The target is a bacterial DUF1810 domain-containing protein.

Target sequence: MEKFYSKEKQQKYSVIGIEFEEIPLQRFIAGHSGGIPLCSGYETALDEIRAGFKSSHWIWYIFPQLKGLTSDTVTEYYALDGRKEAEEFLNHEILGKRLAEISSALLGLENSDPVSVFGLVDAYKIRSCMTLFSEISDNDVFDRVLEKFCMGTKDEKTLEILR

Starting minibinder sequence: MSREERERIFELFKRFVRIMQQAYEKNGEGFAVTREELERFFEENPEARREYERLTAELRRLLA

In silico complex, binder last:
Amino acid sequence: MEKFYSKEKQQKYSVIGIEFEEIPLQRFIAGHSGGIPLCSGYETALDEIRAGFKSSHWIWYIFPQLKGLTSDTVTEYYALDGRKEAEEFLNHEILGKRLAEISSALLGLENSDPVSVFGLVDAYKIRSCMTLFSEISDNDVFDRVLEKFCMGTKDEKTLEILR
Amino acid sequence: MSREERERIFELFKRFVRIMQQAYEKNGEGFAVTREELERFFEENPEARREYERLTAELRRLLA
């Protein structure tokens, strides 16, 4: 029997006046697949991390953070809407597995300076992302990244939003 | 960078995600649309290809 996807939730729109409804997590899937121009997909992001230096744009959909931490429009577009969406991301068979994989790749680096790997702004995003997933996951990889790169310090604003 | 430029970049990101979703709904299997599936989508929908390329050029100008 041939497998196919359901098309029932393709879009809520009309030719006149109804906004396009984005499928859950599609913004991350599109980024991971390399479909966002001038940005990189997951395989490139993993290669750059293993080489010890982030040299292209991909932070928002590879290491997401909670909504409410920044005023940057692209960052807030990709930000996860509370604990529920963060759990959906973590429990997604591909996205969650990839987050653990690339986080584990960070542990393999000799370098423990997050600014030299990511730059200052993205280093803050790493701490926020690792704080979030350390709070909701049984996998200790996120705490271990915090220990290695952030002296075990967590992002207090992320913790506030989760409580 | 101006507020208007940042808001435009955000709208461009949203539009790229919408194009990728359309490609997936038409030709995708598995987790995400592949490069081959995306190219097939653009071959079948040249107006989508033109929009993707135009928006890419706009993004490049805003980031220059």
């Amino acid at each position: 029997m041939e497998k196919f996807y359901s098309k029932e939730k393709q879009q809520k729109y009309s030719v006149i006046g109804i906004e396009f409804e984005e499928i859950p997590l599609q913004r991350f899937i599109a980024g991971h697949s390399g479909g966002i121009p001038l940005c990189s997909g997951y395989e490139t992001a993993l290669d750059e991390i293993r080489a010890g230096f982030k040299s292209s744009h991909w932070i928002w959909y590879i290491f997401p953070q909670l909504k409410g931490l920044t005023s940057d429009t692209v960052t807030e577009y990709y930000a996860l809407d509370g604990r529920k969406e963060a759990e959906e991301f973590l429990n997604h068979e591909i996205l969650g597995k990839r987050l653990a994989e690339i986080s584990s790749a960070l542990l393999g680096l000799e370098n423990s300076d997050p600014v030299s790997v990511f730059g200052l702004v993205d280093a803050y995003k790493i701490r926020s992302c690792m704080t979030l997933f350390s709070e909701i996951s049984d996998n200790d990889v996120f705490d271990r990244v915090l220990e290695k790169f952030c002296m075990g310090t967590k992002d207090e604003k992320t913790l506030e939003i989760l409580r | 960078m101006s507020r208007e430029e940042r808001e435009r970049i955000f709208e461009l990101f949203k539009r790229f995600v919408r194009i990728m979703q359309q490609a997936y709904e038409k030709n995708g299997e598995g987790f995400a649309v592949t490069r081959e599936e995306l190219e097939r989508f653009f071959e079948e929908n040249p107006e989508a290809r033109r929009e993707y390329e135009r928006l890419t050029a706009e993004l490049r100008r805003l980031l220059a």

All structures here are computed, and every binding outcome is a prediction drawn from a modeled interface rather than a measurement.

## Candidate 1

What is the expected affinity change for Q to N at binder position 21?

Result: A large predicted decrease, so the starting design remains the running best. On helix 1, Q21 hydrogen-bonds to the backbone of target I23 and rests against I23 and Q26. Asparagine, one carbon shorter, only grazes Q26, suggesting that the amide needs glutamine's reach.

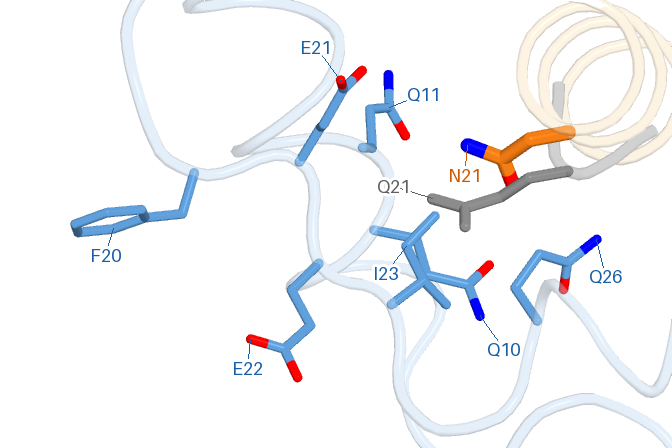
Q to N at position 21 near target I23 and Q26, with the old side chain gray, the new one orange and target residues blue. The close-ups each come from a single predicted structure, whose polar contacts are dashed; the description keeps to bonds found in a majority of the models.

## Candidate 2

Would you keep or drop Y to N at position 24?

Result: Keep it; predicted binding improves, making this the running best. Y24, on helix 1, lies against target Y5, while N24 has no lasting partner. However, binder Q22 now meets target F20, and binder A32 meets target S33. Removing the ring may let the binder settle better.

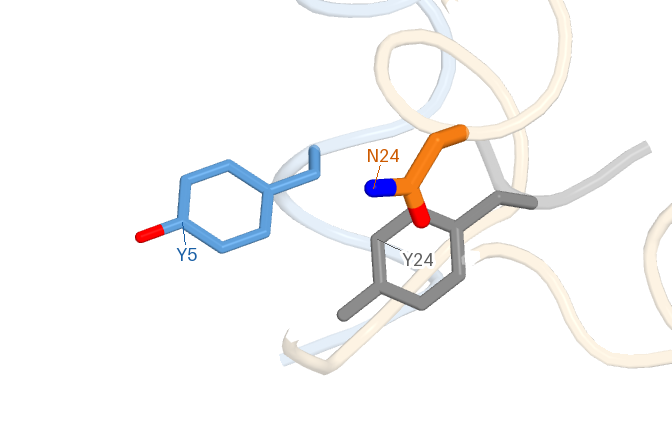
Y to N at position 24, with target Y5.

## Candidate 3

Should F to E at position 31 be considered a gain-of-binding replacement?

Result: No, it loses heavily in the prediction and is dropped. From the loop after helix 1, F31 nestles among target I29, H32, H92, I94 and L95. Glutamate only brushes I29 and I94. This largely nonpolar patch probably suits a ring better than a charge that prefers water.

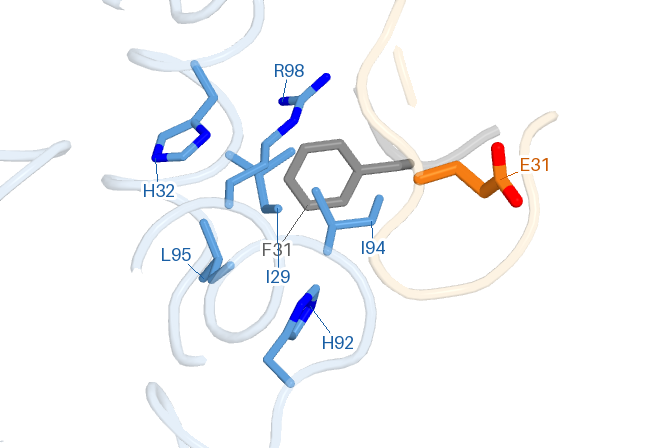
F to E at position 31, with target I29, H32, H92, I94 and L95.

## Candidate 4

Does N to R at position 27, with R to K at position 35, gain or lose predicted affinity?

Result: It loses predicted affinity, and the running best stands. Neither position, on helices 1 and 2 respectively, holds the target steadily before or after. Binder A32 loses target S33, but the cause is unclear and neither replacement can be singled out.

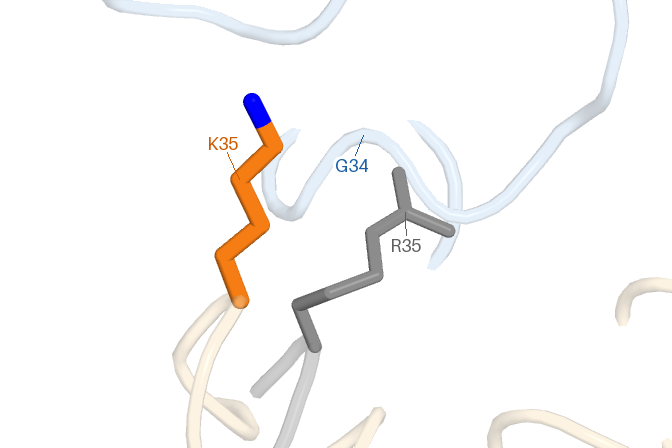
R to K at position 35, with target G34.

## Candidate 5

Does R to E at position 35 improve on the running best?

Result: No, predicted binding declines, so R35 stays. Neither side chain has a lasting target contact. The charge reversal might matter at longer range, but the contacts do not explain the loss.

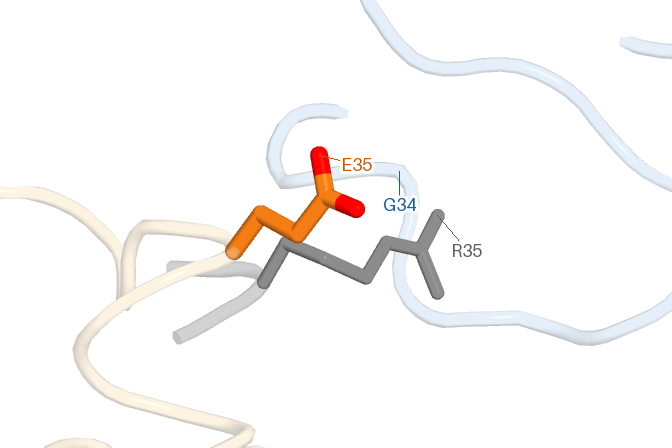
R to E at position 35, with target G34.

## Candidate 6

Is E to Y at position 25, with E to G at position 29, worth trying?

Result: Probably not; binding is predicted to fall sharply, and both are dropped. Neither glutamate grips the target. Y25, on helix 1, skims target F20, while binder R18 loses that same residue. G29 makes no steady contact and may loosen its loop, though the two effects cannot be separated.

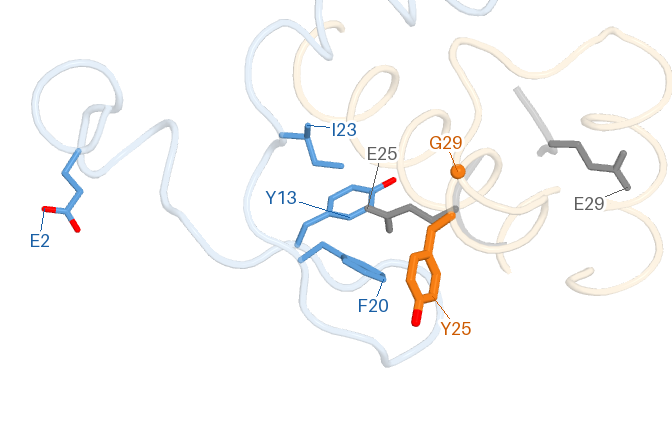
E to Y at position 25 and E to G at position 29, with target E2, Y13, F20 and I23.

## Candidate 7

How is affinity expected to change with K to L at position 14?

Result: A large decrease is predicted, so K14 stays. This helix 1 lysine lies against target Y77. Leucine touches both Y77 and F20, but the binder shifts: its R18 and Q21 lose target F20, and its F13 loses target C39. A branched, nonpolar side chain here may disturb the seating of the helix.

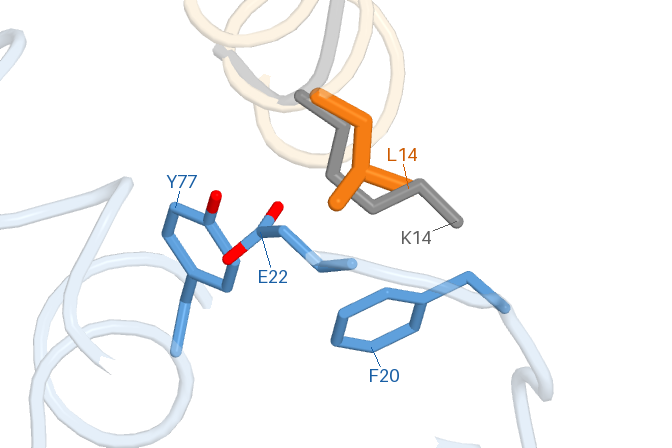
K to L at position 14, with the old binder laid onto the new pose and target F20, E22 and Y77 drawn.

## Candidate 8

Would you keep F to V at position 13 together with R to Y at position 18?

Result: Drop them; predicted binding suffers badly. On helix 1, F13 reaches target I36, C39, W60, V74 and Y78, whereas valine meets only Y77 and Y78. Y18 keeps the arginine's contact with target F20 and adds Y13, but the binder moves and its R6 loses a backbone hydrogen bond to target T73. An underfilled pocket is plausible, though neither replacement is tested alone.

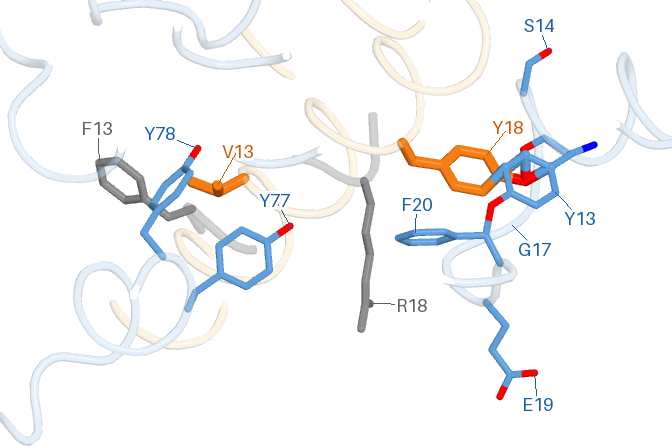
F to V at position 13 and R to Y at position 18, with target Y13, F20, Y77 and Y78.

## Candidate 9

Does F to T at position 13, with L to V at position 59, count as a gain of binding?

Result: No, the predicted loss is large, and neither is kept. Like valine, the small threonine reaches only target Y77 and Y78, and the binder again shifts. On helix 3, V59 scarcely reaches target L38, which leucine sits against. Either loss of nonpolar bulk could contribute.

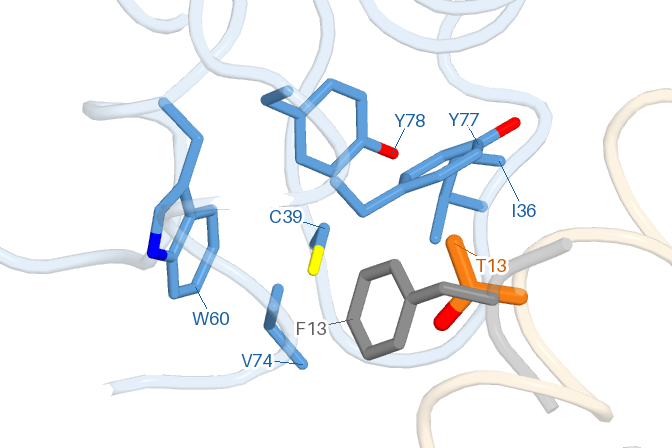
F to T at position 13, with target I36, C39, W60, V74, Y77 and Y78.

## Candidate 10

Is affinity expected to rise or fall with F to H at position 10 and V to A at position 17?

Result: It is predicted to rise, and both helix 1 replacements join N24 in the running best. H10 keeps phenylalanine's contacts with target T73 and Y77, adds E76, and uses its polar ring to hydrogen-bond to the T73 backbone. A17 gives up valine's packing against target Q26, R27, A30 and Y77, but makes a backbone hydrogen bond to Q26. Binder R6 also gains a salt bridge with target E76. The polar links may outweigh the lost packing, but the credit belongs to the pair.

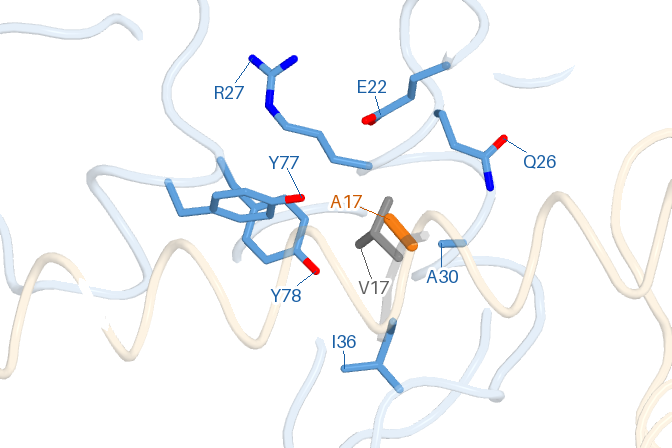
V to A at position 17, with target Q26, R27, A30 and Y77.

## Candidate 11

Against this running best, does K to R at position 14, with F to E at position 31, improve binding?

Result: No, predicted binding declines, and the pair is dropped. R14 rests on target Y77, which lysine now only grazes. E31 keeps just I94 from the ring's target patch, which now includes R98, and lies near the like-charged target E93. Candidate 3 makes the glutamate the likelier cause.

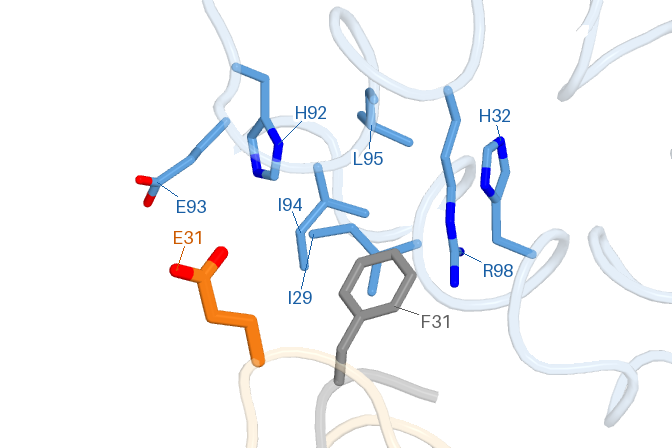
F to E at position 31, with target I29, H92, E93, I94 and R98.

## Candidate 12

How about A to P at position 32: worth it?

Result: Probably not; a steep fall in binding is predicted, so A32 stays. This loop alanine sits against target S33, while proline only brushes target I29, I94 and R98. Binder F31 loses target R98, and binder R35 loses a hydrogen bond to the target G34 backbone. Proline's constrained backbone may reshape the loop that presents F31.

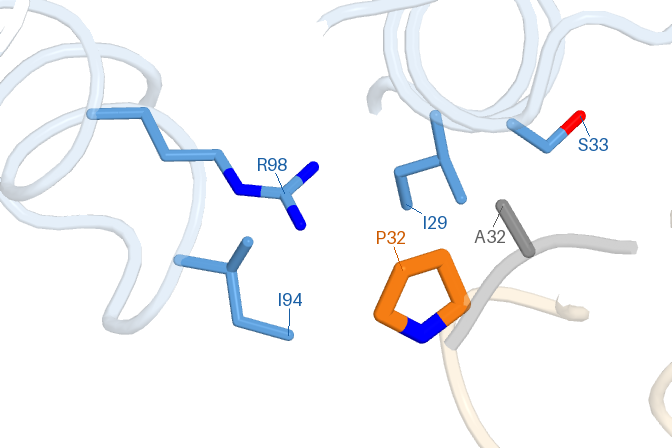
A to P at position 32, with target I29, S33, I94 and R98.

## Candidate 13

What affinity change would you expect from K to R at position 14 plus A to P at position 32?

Result: A large predicted decrease; neither is carried forward. R14 again rests on target Y77. P32 now contacts target I29, H32, S33, I94 and R98, but binder F31 loses H32 and R98. Proline seems to gain its contacts at its neighbor's expense.

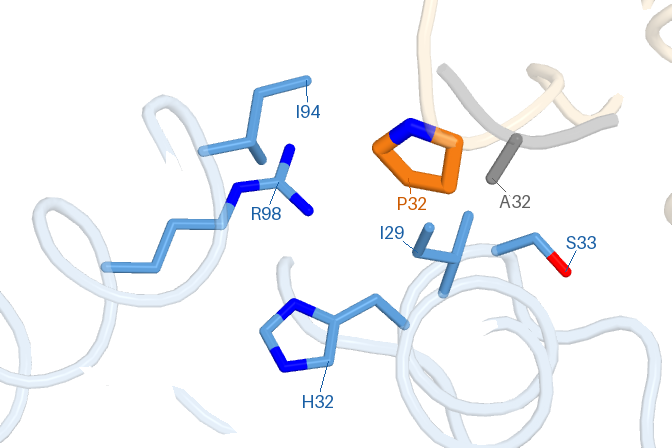
A to P at position 32, with target I29, H32, S33, I94 and R98.

## Candidate 14

Would you keep or drop K to R at position 14 alone?

Result: Either way; predicted binding hardly shifts, and the running best retains K14. Arginine leans more fully on target Y77 while preserving a long, positive side chain. Its neutrality points to E31 and P32 as the causes of the losses in candidates 11 and 13.

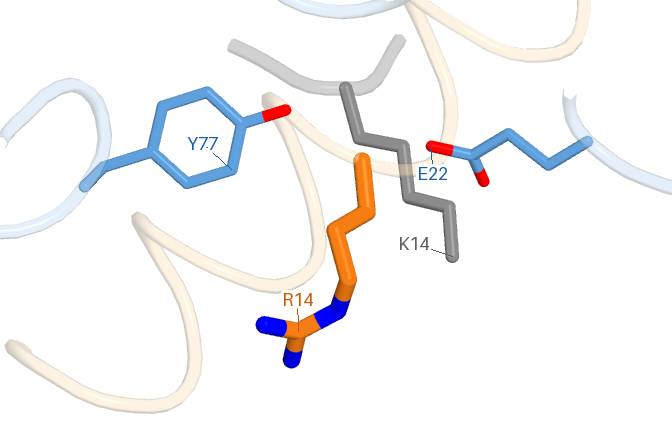
K to R at position 14, with target E22 and Y77.

## Candidate 15

Should F to L at position 13, with F to E at position 31, be called a gain of binding?

Result: No, it loses binding in the model and is dropped. Of F13's current target partners, I36, V74, Y77 and Y78, leucine keeps only Y77. E31 hydrogen-bonds to target H92, but gives up most of the ring's contacts and approaches the negative target E93. Leucine's share of the loss is uncertain.

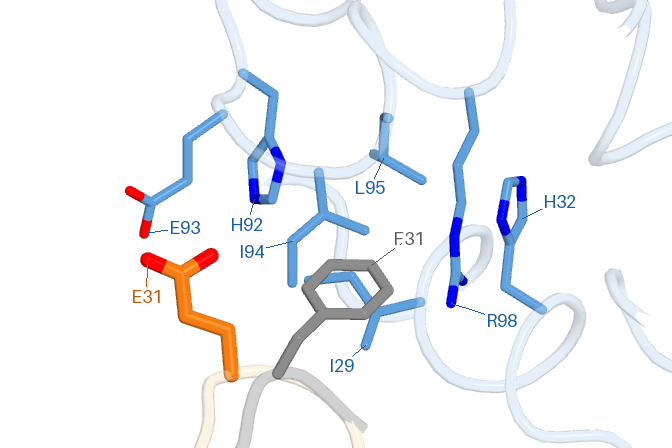
F to E at position 31, with target H32, H92, E93 and I94.

## Candidate 16

Does F to M at position 13 lose or gain predicted affinity?

Result: Neither; the prediction is about level, and F13 stays. Methionine loses target I36 and V74, but lies against Y77 and Y78 and makes a backbone hydrogen bond to Y77. A long, flexible, nonpolar side chain can apparently stand in for the ring.

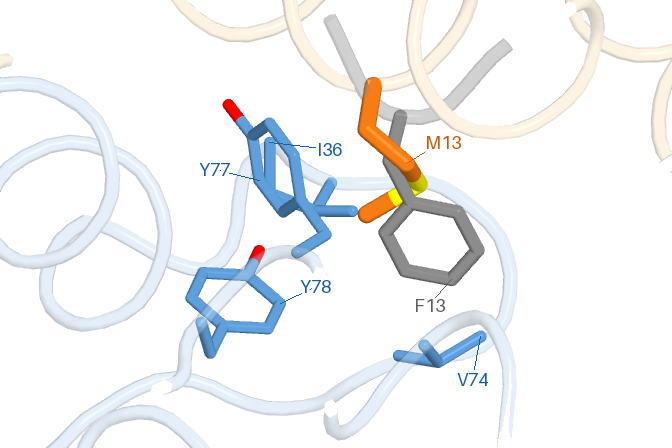
F to M at position 13, with target I36, V74, Y77 and Y78.

## Candidate 17

Does F to E at position 31, by itself, improve on the current running best?

Result: No, predicted binding declines, so F31 stays. Glutamate hydrogen-bonds to target H92 and touches I94, but again sits near target E93. One hydrogen bond seems a poor trade for the ring's broad nonpolar contact. This replacement alone could account for the decline in candidate 15.

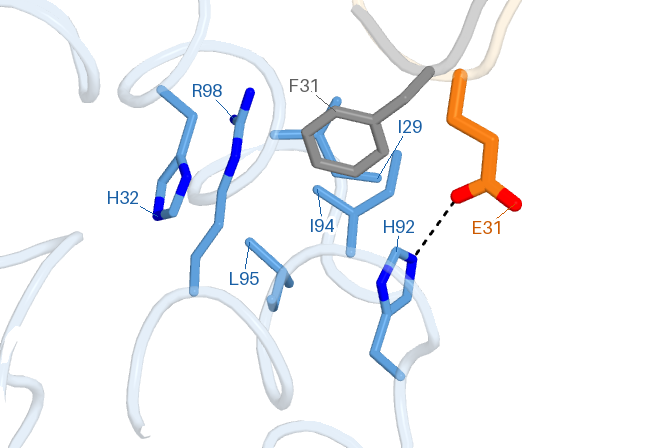
F to E at position 31, with target I29, H32, H92, I94, L95 and R98.

## Candidate 18

Is R to K at position 6, with R to E at position 60, worthwhile?

Result: Not for binding; little change is expected, and the running best stands. On helix 1, K6 still touches target T73 but loses arginine's hydrogen bond to it and the salt bridge with target E76. On helix 3, E60 lies against target L38 as arginine does. The polar links of binder R6 look dispensable, unless the replacements offset each other.

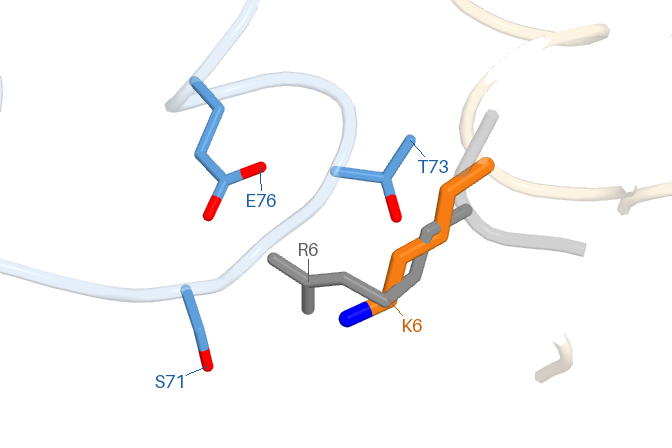
R to K at position 6, with target S71, T73 and E76.

## Candidate 19

What is the expected affinity change for K to V at position 14?

Result: A large predicted decrease, so K14 stays. Valine rests on target Y77, but binder R6 loses its hold on target T73 and E76. Candidate 18 suggests that losing R6's polar links is not the whole explanation. As with leucine, a branched, nonpolar side chain may seat helix 1 less well than lysine or arginine does.

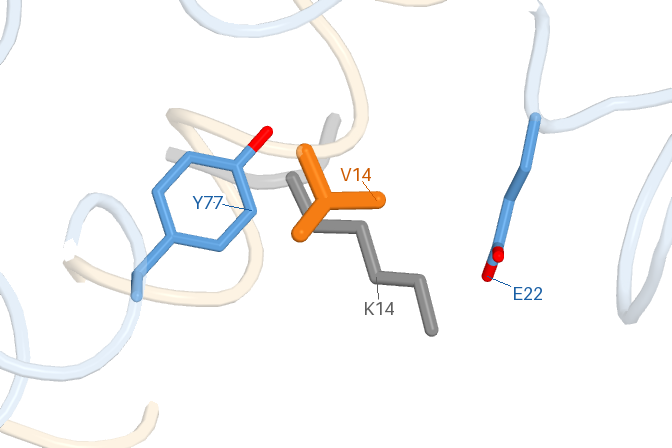
K to V at position 14, with target E22 and Y77.

## The overall best

Candidate 10 is the best design, with a confidently modeled interface and better predicted binding than the start. It carries F to H at position 10, V to A at position 17 and Y to N at position 24.

Final sequence: MSREERERIHELFKRFARIMQQANEKNGEGFAVTREELERFFEENPEARREYERLTAELRRLLA

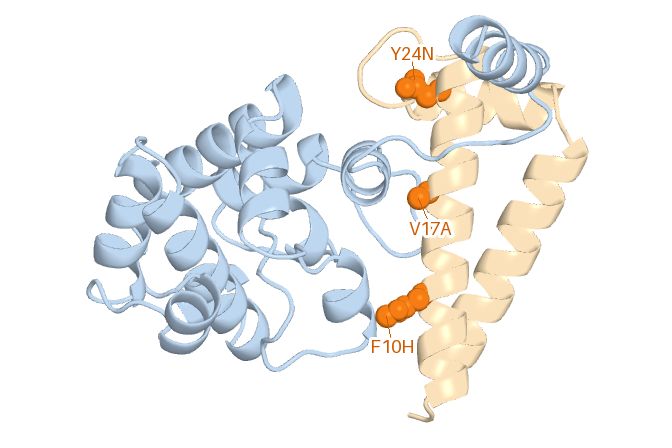
The final complex, with the target pale blue, the binder pale orange and side chains that differ from the start as orange spheres.

## What this target wants

Along binder helix 1, the predictions favor a glutamine at 21 that reaches the target I23 backbone, and a large nonpolar residue, F or M, at 13 against target Y77 and Y78. They favor a long, positive K or R at 14, a small polar N over Y at 24, and H10 with A17 as a pair, hydrogen-bonding to target T73 and Q26.

In the loop, they favor an aromatic F31 against target I29, H32, H92, I94 and L95, with alanine beside it at 32. Binder Y52, T56, L59 and R60 on helix 3 cover target P37 and L38, though none is tested alone.

The predictions argue against N at 21, L or V at 14, E at 31 or 35, and P at 32. Small residues at 13 also look unfavorable, although they appear only in paired replacements. Added contacts do not by themselves improve predicted binding, especially when a neighbor loses its own.